Designing a minibinder for a RusA family endodeoxyribonuclease

The target is the RusA family crossover junction endodeoxyribonuclease from Acetobacterium wieringae.

Target sequence: MSDSIRFSIPGPPMGKGQTRLSKGGFDFTPEHILDYENRVKNVCIEKCQQRQANYGGQVAVDITAFYAIPSSCSEKKQAEIRNGARPVKKPDLDNIAKIILDALNHVAWQDDKQVVCMVLTKKYAAVPCVSVGVHYLE

Starting binder: MKMTLSEVDELFFLLMVIAMDRVRKISLKEGLSVEEMYKIGMKVMKKLDELEKEMEKEVQEEEKQ

Predicted structure:
């Protein structure tokens, strides 16, 4: 039985805010958000298909968002990034968590209420992506 | 092999983080463009992914036995 799985979603971090997208108060999800959620699901499914875990139990999740290094910035900013400065920019970590957790319902777990602990981290990297670790506790 | 699939996952996450930290630090010190450091990072990540998949197969074959 696997006690954890880990996978990376290629591309820049993406977030999903709580917004009212229609005048009637209907929630709907834009196509680019749906496409990203499907990418998250597919990467997770490919990783999980040969593994067995307790998908109904307590789960801890870690998410590391790797942001692209800015193509232009001051020499001071470049030095700060070289020395480990973190991205102070959107998307916000809570919005990143929302799109990841929504995408993983019925994939990595049954319902995201099972998530009892989250660790969220921003980093700069040469290759933007989002690394997701899912830890099955009990 | 004595590793589990979960241990392979966490090893390659650690390797990716370390590699990307070094690529970022060296690239910015040497004044490389964002495009050039992206190409270097992609080469490194591709090699790590290939090795990870190879180790995953070895672990999975041992678990079937």
């Amino acid at each position: 039985m696997s006690d954890s799985i880990r996978f990376s979603i290629p591309g820049p971090p993406m977030g999903k805010g709580q917004t009212r997208l229609s005048k009637g108060g209907f929630d709907f999800t834009p196509e680019h958000i749906l496409d990203y959620e499907n990418r998250v699901k597919n990467v997770c499914i490919e990783k999980c298909q040969q593994r067995q875990a307790n998908y109904g139990g307590q789960v801890a999740v870690d998410i590391t968002a790797f942001y692209a290094i800015p193509s232009s910035c001051s020499e001071k900013k470049q030095a700060e990034i070289r020395n480990g400065a973190r991205p102070v920019k959107k998307p916000d970590l809570d919005n990143i968590a929302k799109i990841i957790l929504d995408a993983l319902n019925h994939v990595a777990w049954q319902d995201d209420k099972q998530v009892v602990c989250m660790v969220l981290t921003k980093k700069y990297a040469a290759v933007p992506c989002v690394s997701v670790g899912v830890h099955y506790l009990e | 092999m004595k590793m589990t699939l979960s241990e392979v996952d966490e090893l390659f996450f650690l390797l990716m983080v370390i590699a990307m930290d070094r690529v970022r630090k060296i690239s910015l010190k040497e004044g490389l463009s964002v495009e050039e450091m992206y190409k270097i990072g992609m080469k490194v990540m591709k090699k790590l992914d290939e090795l990870e998949k190879e180790m995953e197969k070895e672990v999975q074959e041992e678990e079937k036995q």

All structures and binding outcomes here are computed predictions, not measurements.

Q: What does L to E at position 28, in the binder's first helix, do?

A: The modelled interaction gets much weaker. L28 rests against target I81 and R82, and a charged carboxylate probably suits that nonpolar contact poorly. The starting binder remains the best design so far.

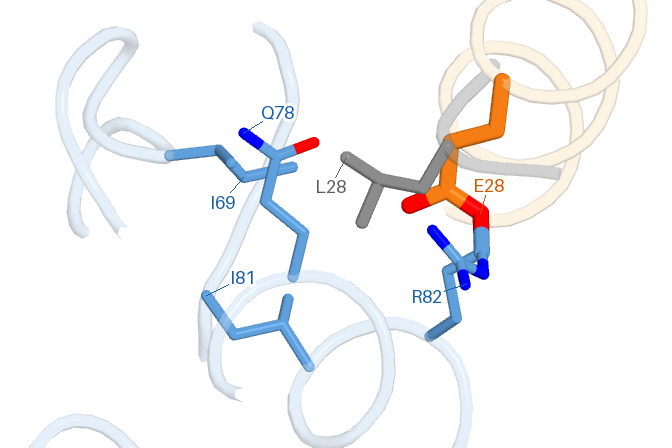
L to E at position 28, with the old side chain gray, the new one orange and target I69, Q78, I81 and R82 blue. In every panel, a dashed line is a polar contact in that particular model; only those that persist from model to model count as bonds in the text.

Q: What follows from D to G at position 9, R to F at 24 and V to I at 34?

A: Predicted binding falls sharply. Glycine cannot keep D9's salt bridges to target K47 and R51, while the other substitutions alter residues touching target I69. Their effects cannot be separated.

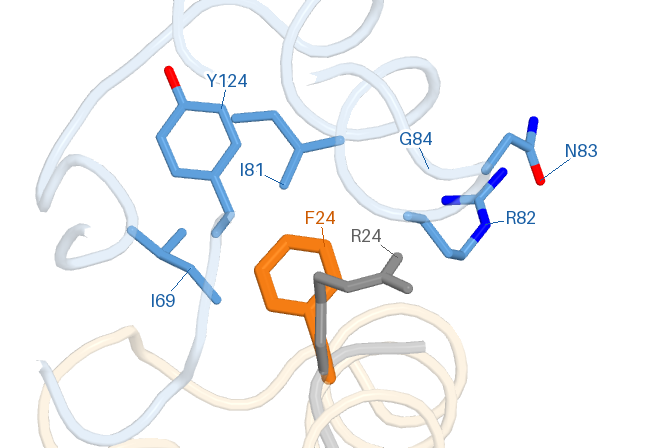
R to F at position 24, overlaid on the earlier pose near target I69, I81 and R82.

Q: How does a mutant with L to D at position 28, V to Q at 34 and M to F at 42 fare?

A: It is predicted to diminish binding. Polar groups replace nonpolar ones against target I81 and I69, and a rigid ring replaces methionine against target V127. Any of these could contribute.

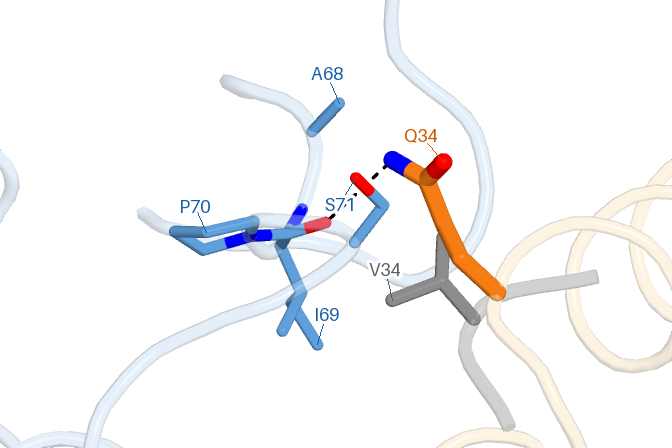
V to Q at position 34, with target I69, P70 and S71.

Q: What about M to L at position 55, in the second helix?

A: The modelled interaction gets stronger, and this mutant becomes the best design so far. Neither residue touches the target consistently, so contacts do not explain the gain.

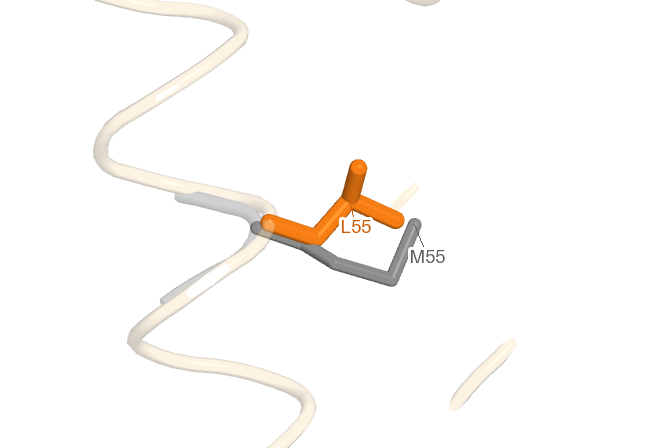
M to L at position 55, with no target residue close enough to show.

Q: With L55 in place, what does M to N at position 20, in the first helix, do?

A: Predicted binding weakens, so M20 stays. Asparagine trades packing against target V127 for contact with A125 and a hydrogen bond to the A126 backbone. Binder S6 gains a hydrogen bond to target S4, but binder D21 loses its salt bridge to target K123. The losses apparently outweigh the gains in this setting.

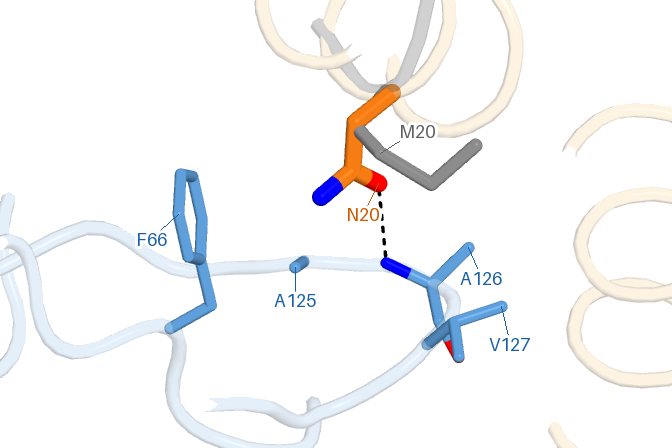
M to N at position 20, with target A125, A126 and V127.

Q: What happens with M to D at position 45, in the second helix?

A: The modelled interaction becomes far weaker. M45 lies against target V127, and holding a charge beside that hydrophobic side chain is probably costly.

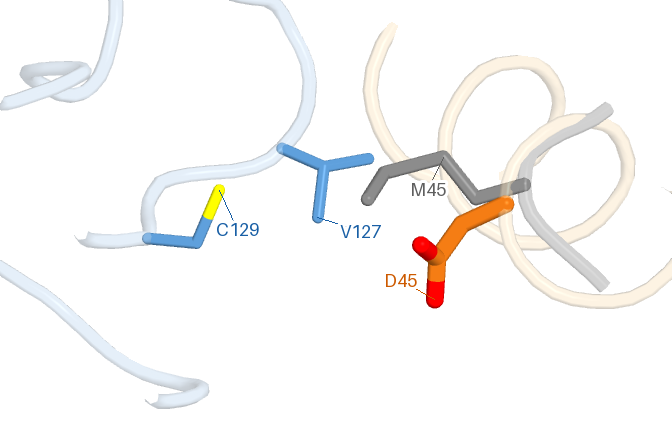
M to D at position 45, overlaid on the earlier pose near target V127 and C129.

Q: How does K to R at position 25, in the first helix, turn out?

A: It is predicted to diminish binding greatly. K25 leans on target R82. Arginine keeps the charge, though its broader tip may fit less well; the mutant cannot be placed reliably enough to tell.

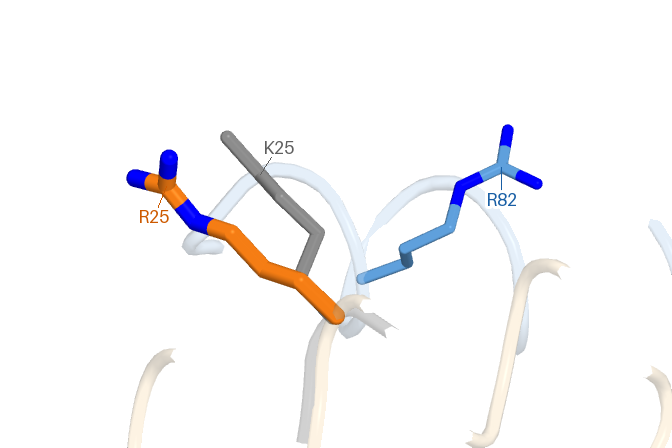
K to R at position 25, overlaid on the earlier pose near target R82.

Q: What comes of F to H at position 13, L to V at 28 and Q to R at 60?

A: Modelled binding drops steeply. Histidine is more polar than F13, which covers target R6 and S131, and valine has less reach toward target I81 and R82. Binder Q60 only grazes target Q50. No single cause is isolated.

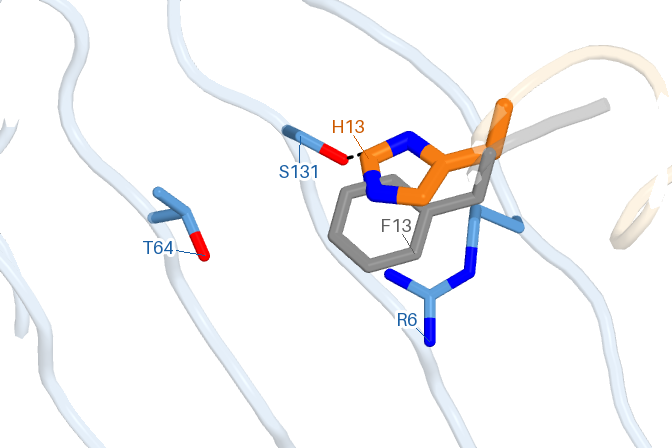
F to H at position 13, with target R6, T64 and S131.

Q: What is the effect of E to Q at position 10, in the first helix?

A: The modelled interaction gets much weaker. E10 forms a salt bridge with target R6. Glutamine is similar in size but neutral, which suggests that the charge matters.

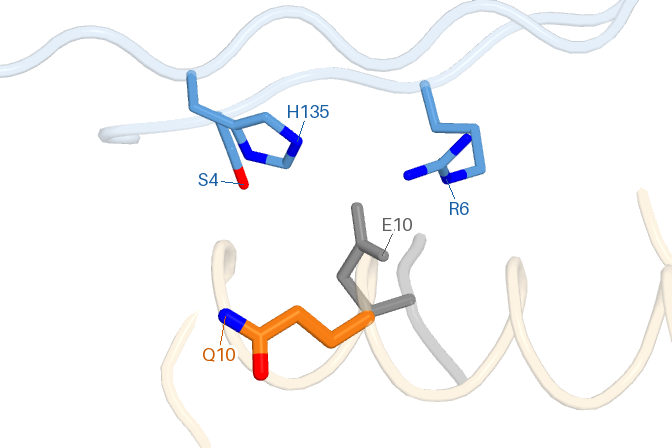
E to Q at position 10, with target S4, R6 and H135.

Q: How about R to M at position 24, L to M at 28 and Y to F at 38?

A: Together they are predicted to diminish binding sharply. Methionine cannot reproduce R24's hydrogen bonds to the target backbone at I81 and R82, position 28 changes shape beside those residues, and Y38 loses its hydroxyl. Which matters most is unclear.

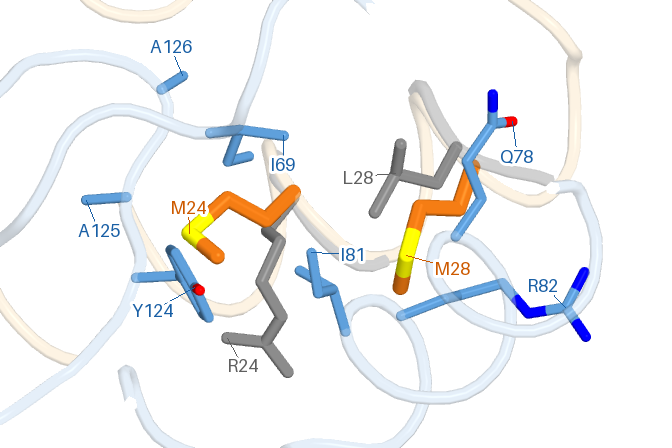
R to M at position 24 and L to M at 28, overlaid on the earlier pose near target I69, I81 and R82.

Q: What does Y to W at position 38, in the second helix, do?

A: Predicted binding is far weaker. Y38 sits against target V127 and P128, where the larger double ring may not fit.

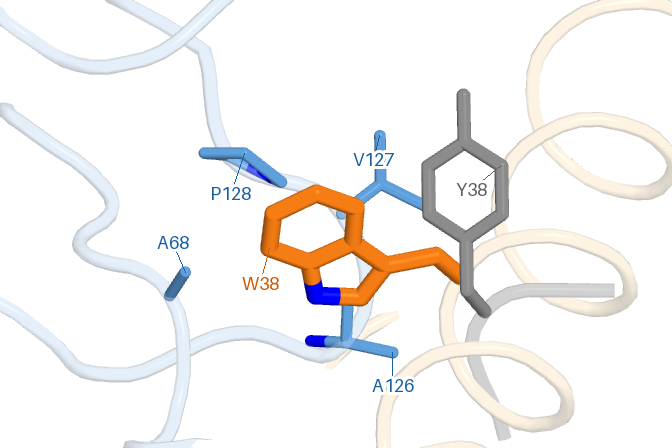
Y to W at position 38, with target V127 and P128.

Q: And F to L at position 13, in the first helix?

A: The modelled interaction weakens greatly. Leucine is still hydrophobic, so the contact with target R6 and S131 may depend on phenylalanine's flat ring, a good stacking partner for arginine.

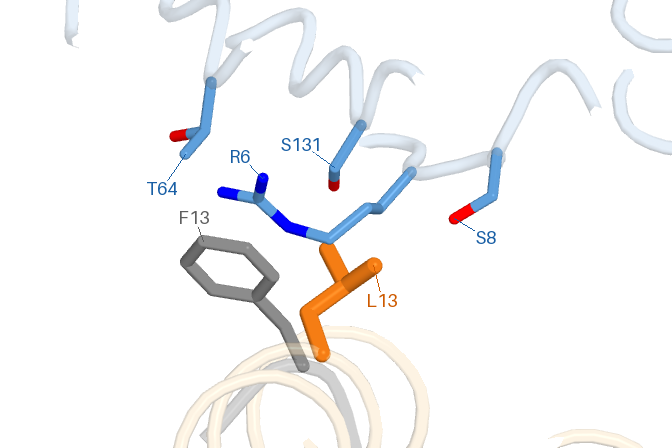
F to L at position 13, overlaid on the earlier pose near target R6 and S131.

Q: What results from R to D at position 24, Y to D at 38 and M to L at 45?

A: A large loss of binding is predicted. Short, acidic side chains replace those touching target I69, I81, V127 and P128, plausibly a poor match for nonpolar surfaces. Leucine's own effect beside target V127 is unknown.

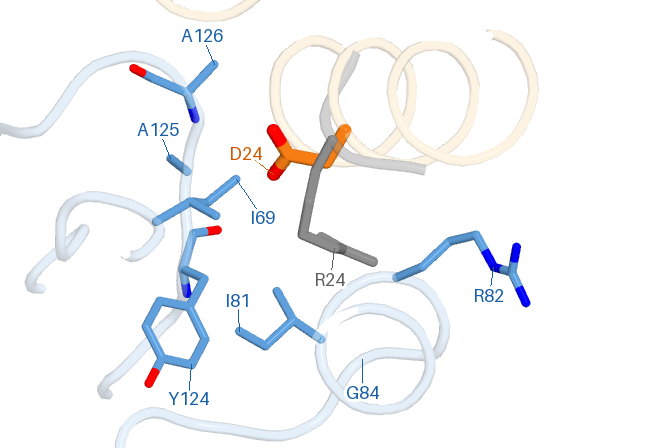
R to D at position 24, overlaid on the earlier pose near target I69, I81 and Y124.

Q: How does Y to M at position 38 fare?

A: The modelled interaction gets much weaker. Taken with the tryptophan mutant, this suggests that target V127 and P128 favor tyrosine's particular shape or chemistry over hydrophobic bulk alone.

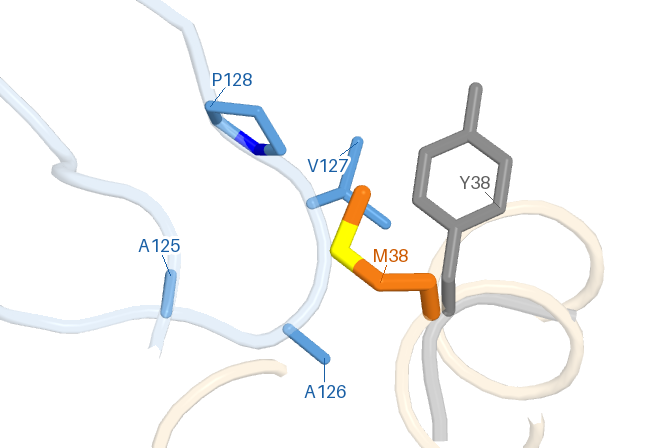
Y to M at position 38, overlaid on the earlier pose near target V127 and P128.

Q: What happens with S to K at position 6, E to D at 10 and R to Y at 24?

A: Predicted binding falls a long way. S6 hydrogen bonds to the target backbone at D3 and S4, where lysine may be too long. Aspartate may fall short of target R6, and tyrosine may crowd target I69. None is tested alone.

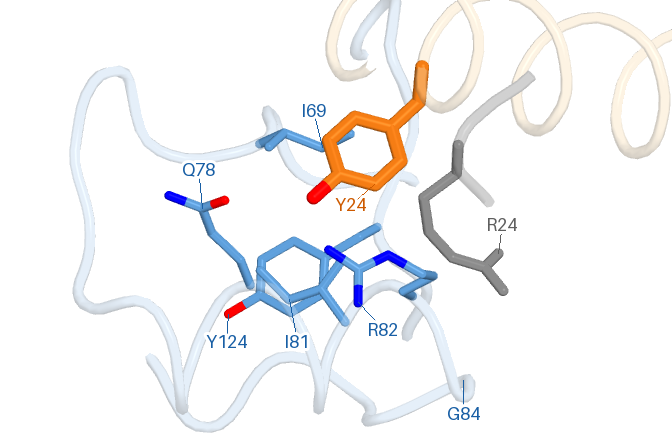
R to Y at position 24, with target I69, I81 and Y124.

Q: What about K to A at position 29, M to F at 45 and E to D at 52?

A: The modelled interaction becomes far weaker. K29 only brushes target R82, so a bulkier residue against target V127 or a shorter reach to target K47, E52's salt bridge partner, seems a likelier cause, though neither is isolated.

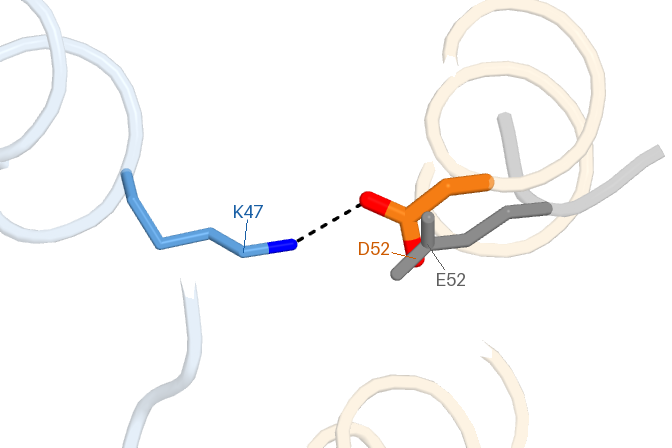
E to D at position 52, with target K47.

Q: What does Q to I at position 60, in the second helix, do?

A: It is predicted to boost binding, and I60 joins L55 in the best design so far. Glutamine hardly meets target Q50, whereas isoleucine settles against it, which may explain the gain.

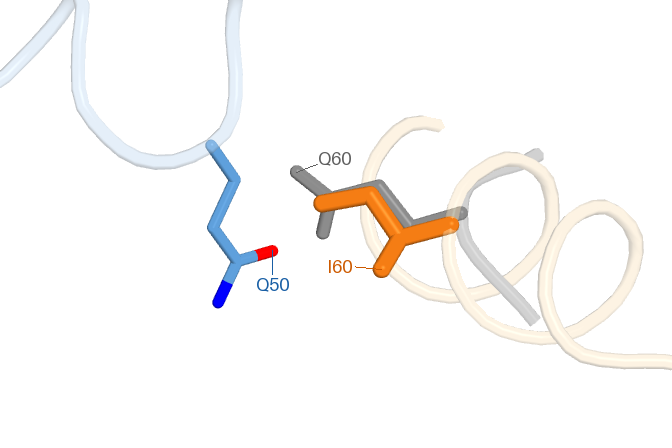
Q to I at position 60, with target Q50.

Q: What comes of M to N at position 20, R to A at 24 and L to M at 28?

A: The modelled interaction gets much stronger, and all three are kept. N20 touches target A125 and V127 and hydrogen bonds to the backbone of A126 and V127. A24 gives up arginine's hydrogen bonds but nestles against target I69, A125 and A126, while M28 retains leucine's partners, target I69, I81 and R82. Binder V17, V23 and V34 gain contact with target F66, A126 and I69, respectively, although binder D21 loses its salt bridge to target K123. Since N20 alone weakens predicted binding in an earlier design, the substitutions may cooperate, perhaps with alanine letting the helix sit closer.

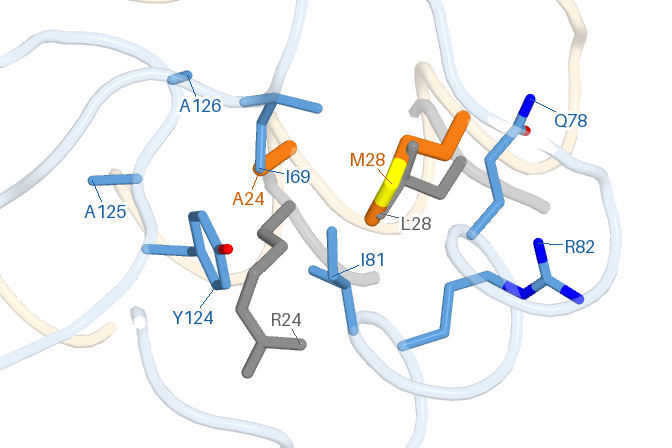
R to A at position 24 and L to M at 28, with target I69, I81, R82, A125 and A126.

The best design overall carries N20, A24, M28, L55 and I60, and is predicted to bind far more strongly than the starting binder.

Final sequence: MKMTLSEVDELFFLLMVIANDRVAKISMKEGLSVEEMYKIGMKVMKKLDELEKELEKEVIEEEKQ

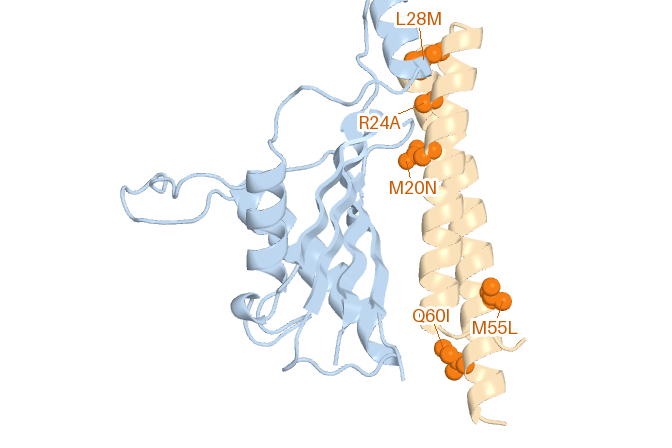
The final complex, with the target pale blue, the binder pale orange and the substituted side chains as orange spheres.

The predictions favor acidic binder residues at 9, 10, 52 and 56 facing target R6, K47 and R51, with binder F13 against R6 and a small hydrogen bonding residue at 6. Around target I69, I81, V127 and P128, they favor binder Y38 and nonpolar side chains at 28, 34, 37, 42 and 45. Binder N20, A24 and M28 are favored as a set, along with L55 and I60.

They argue against putting charge on the nonpolar patch, neutralizing binder E10 or introducing N20 alone. Even conservative substitutions at binder positions 13, 25 and 38 carry a large predicted cost.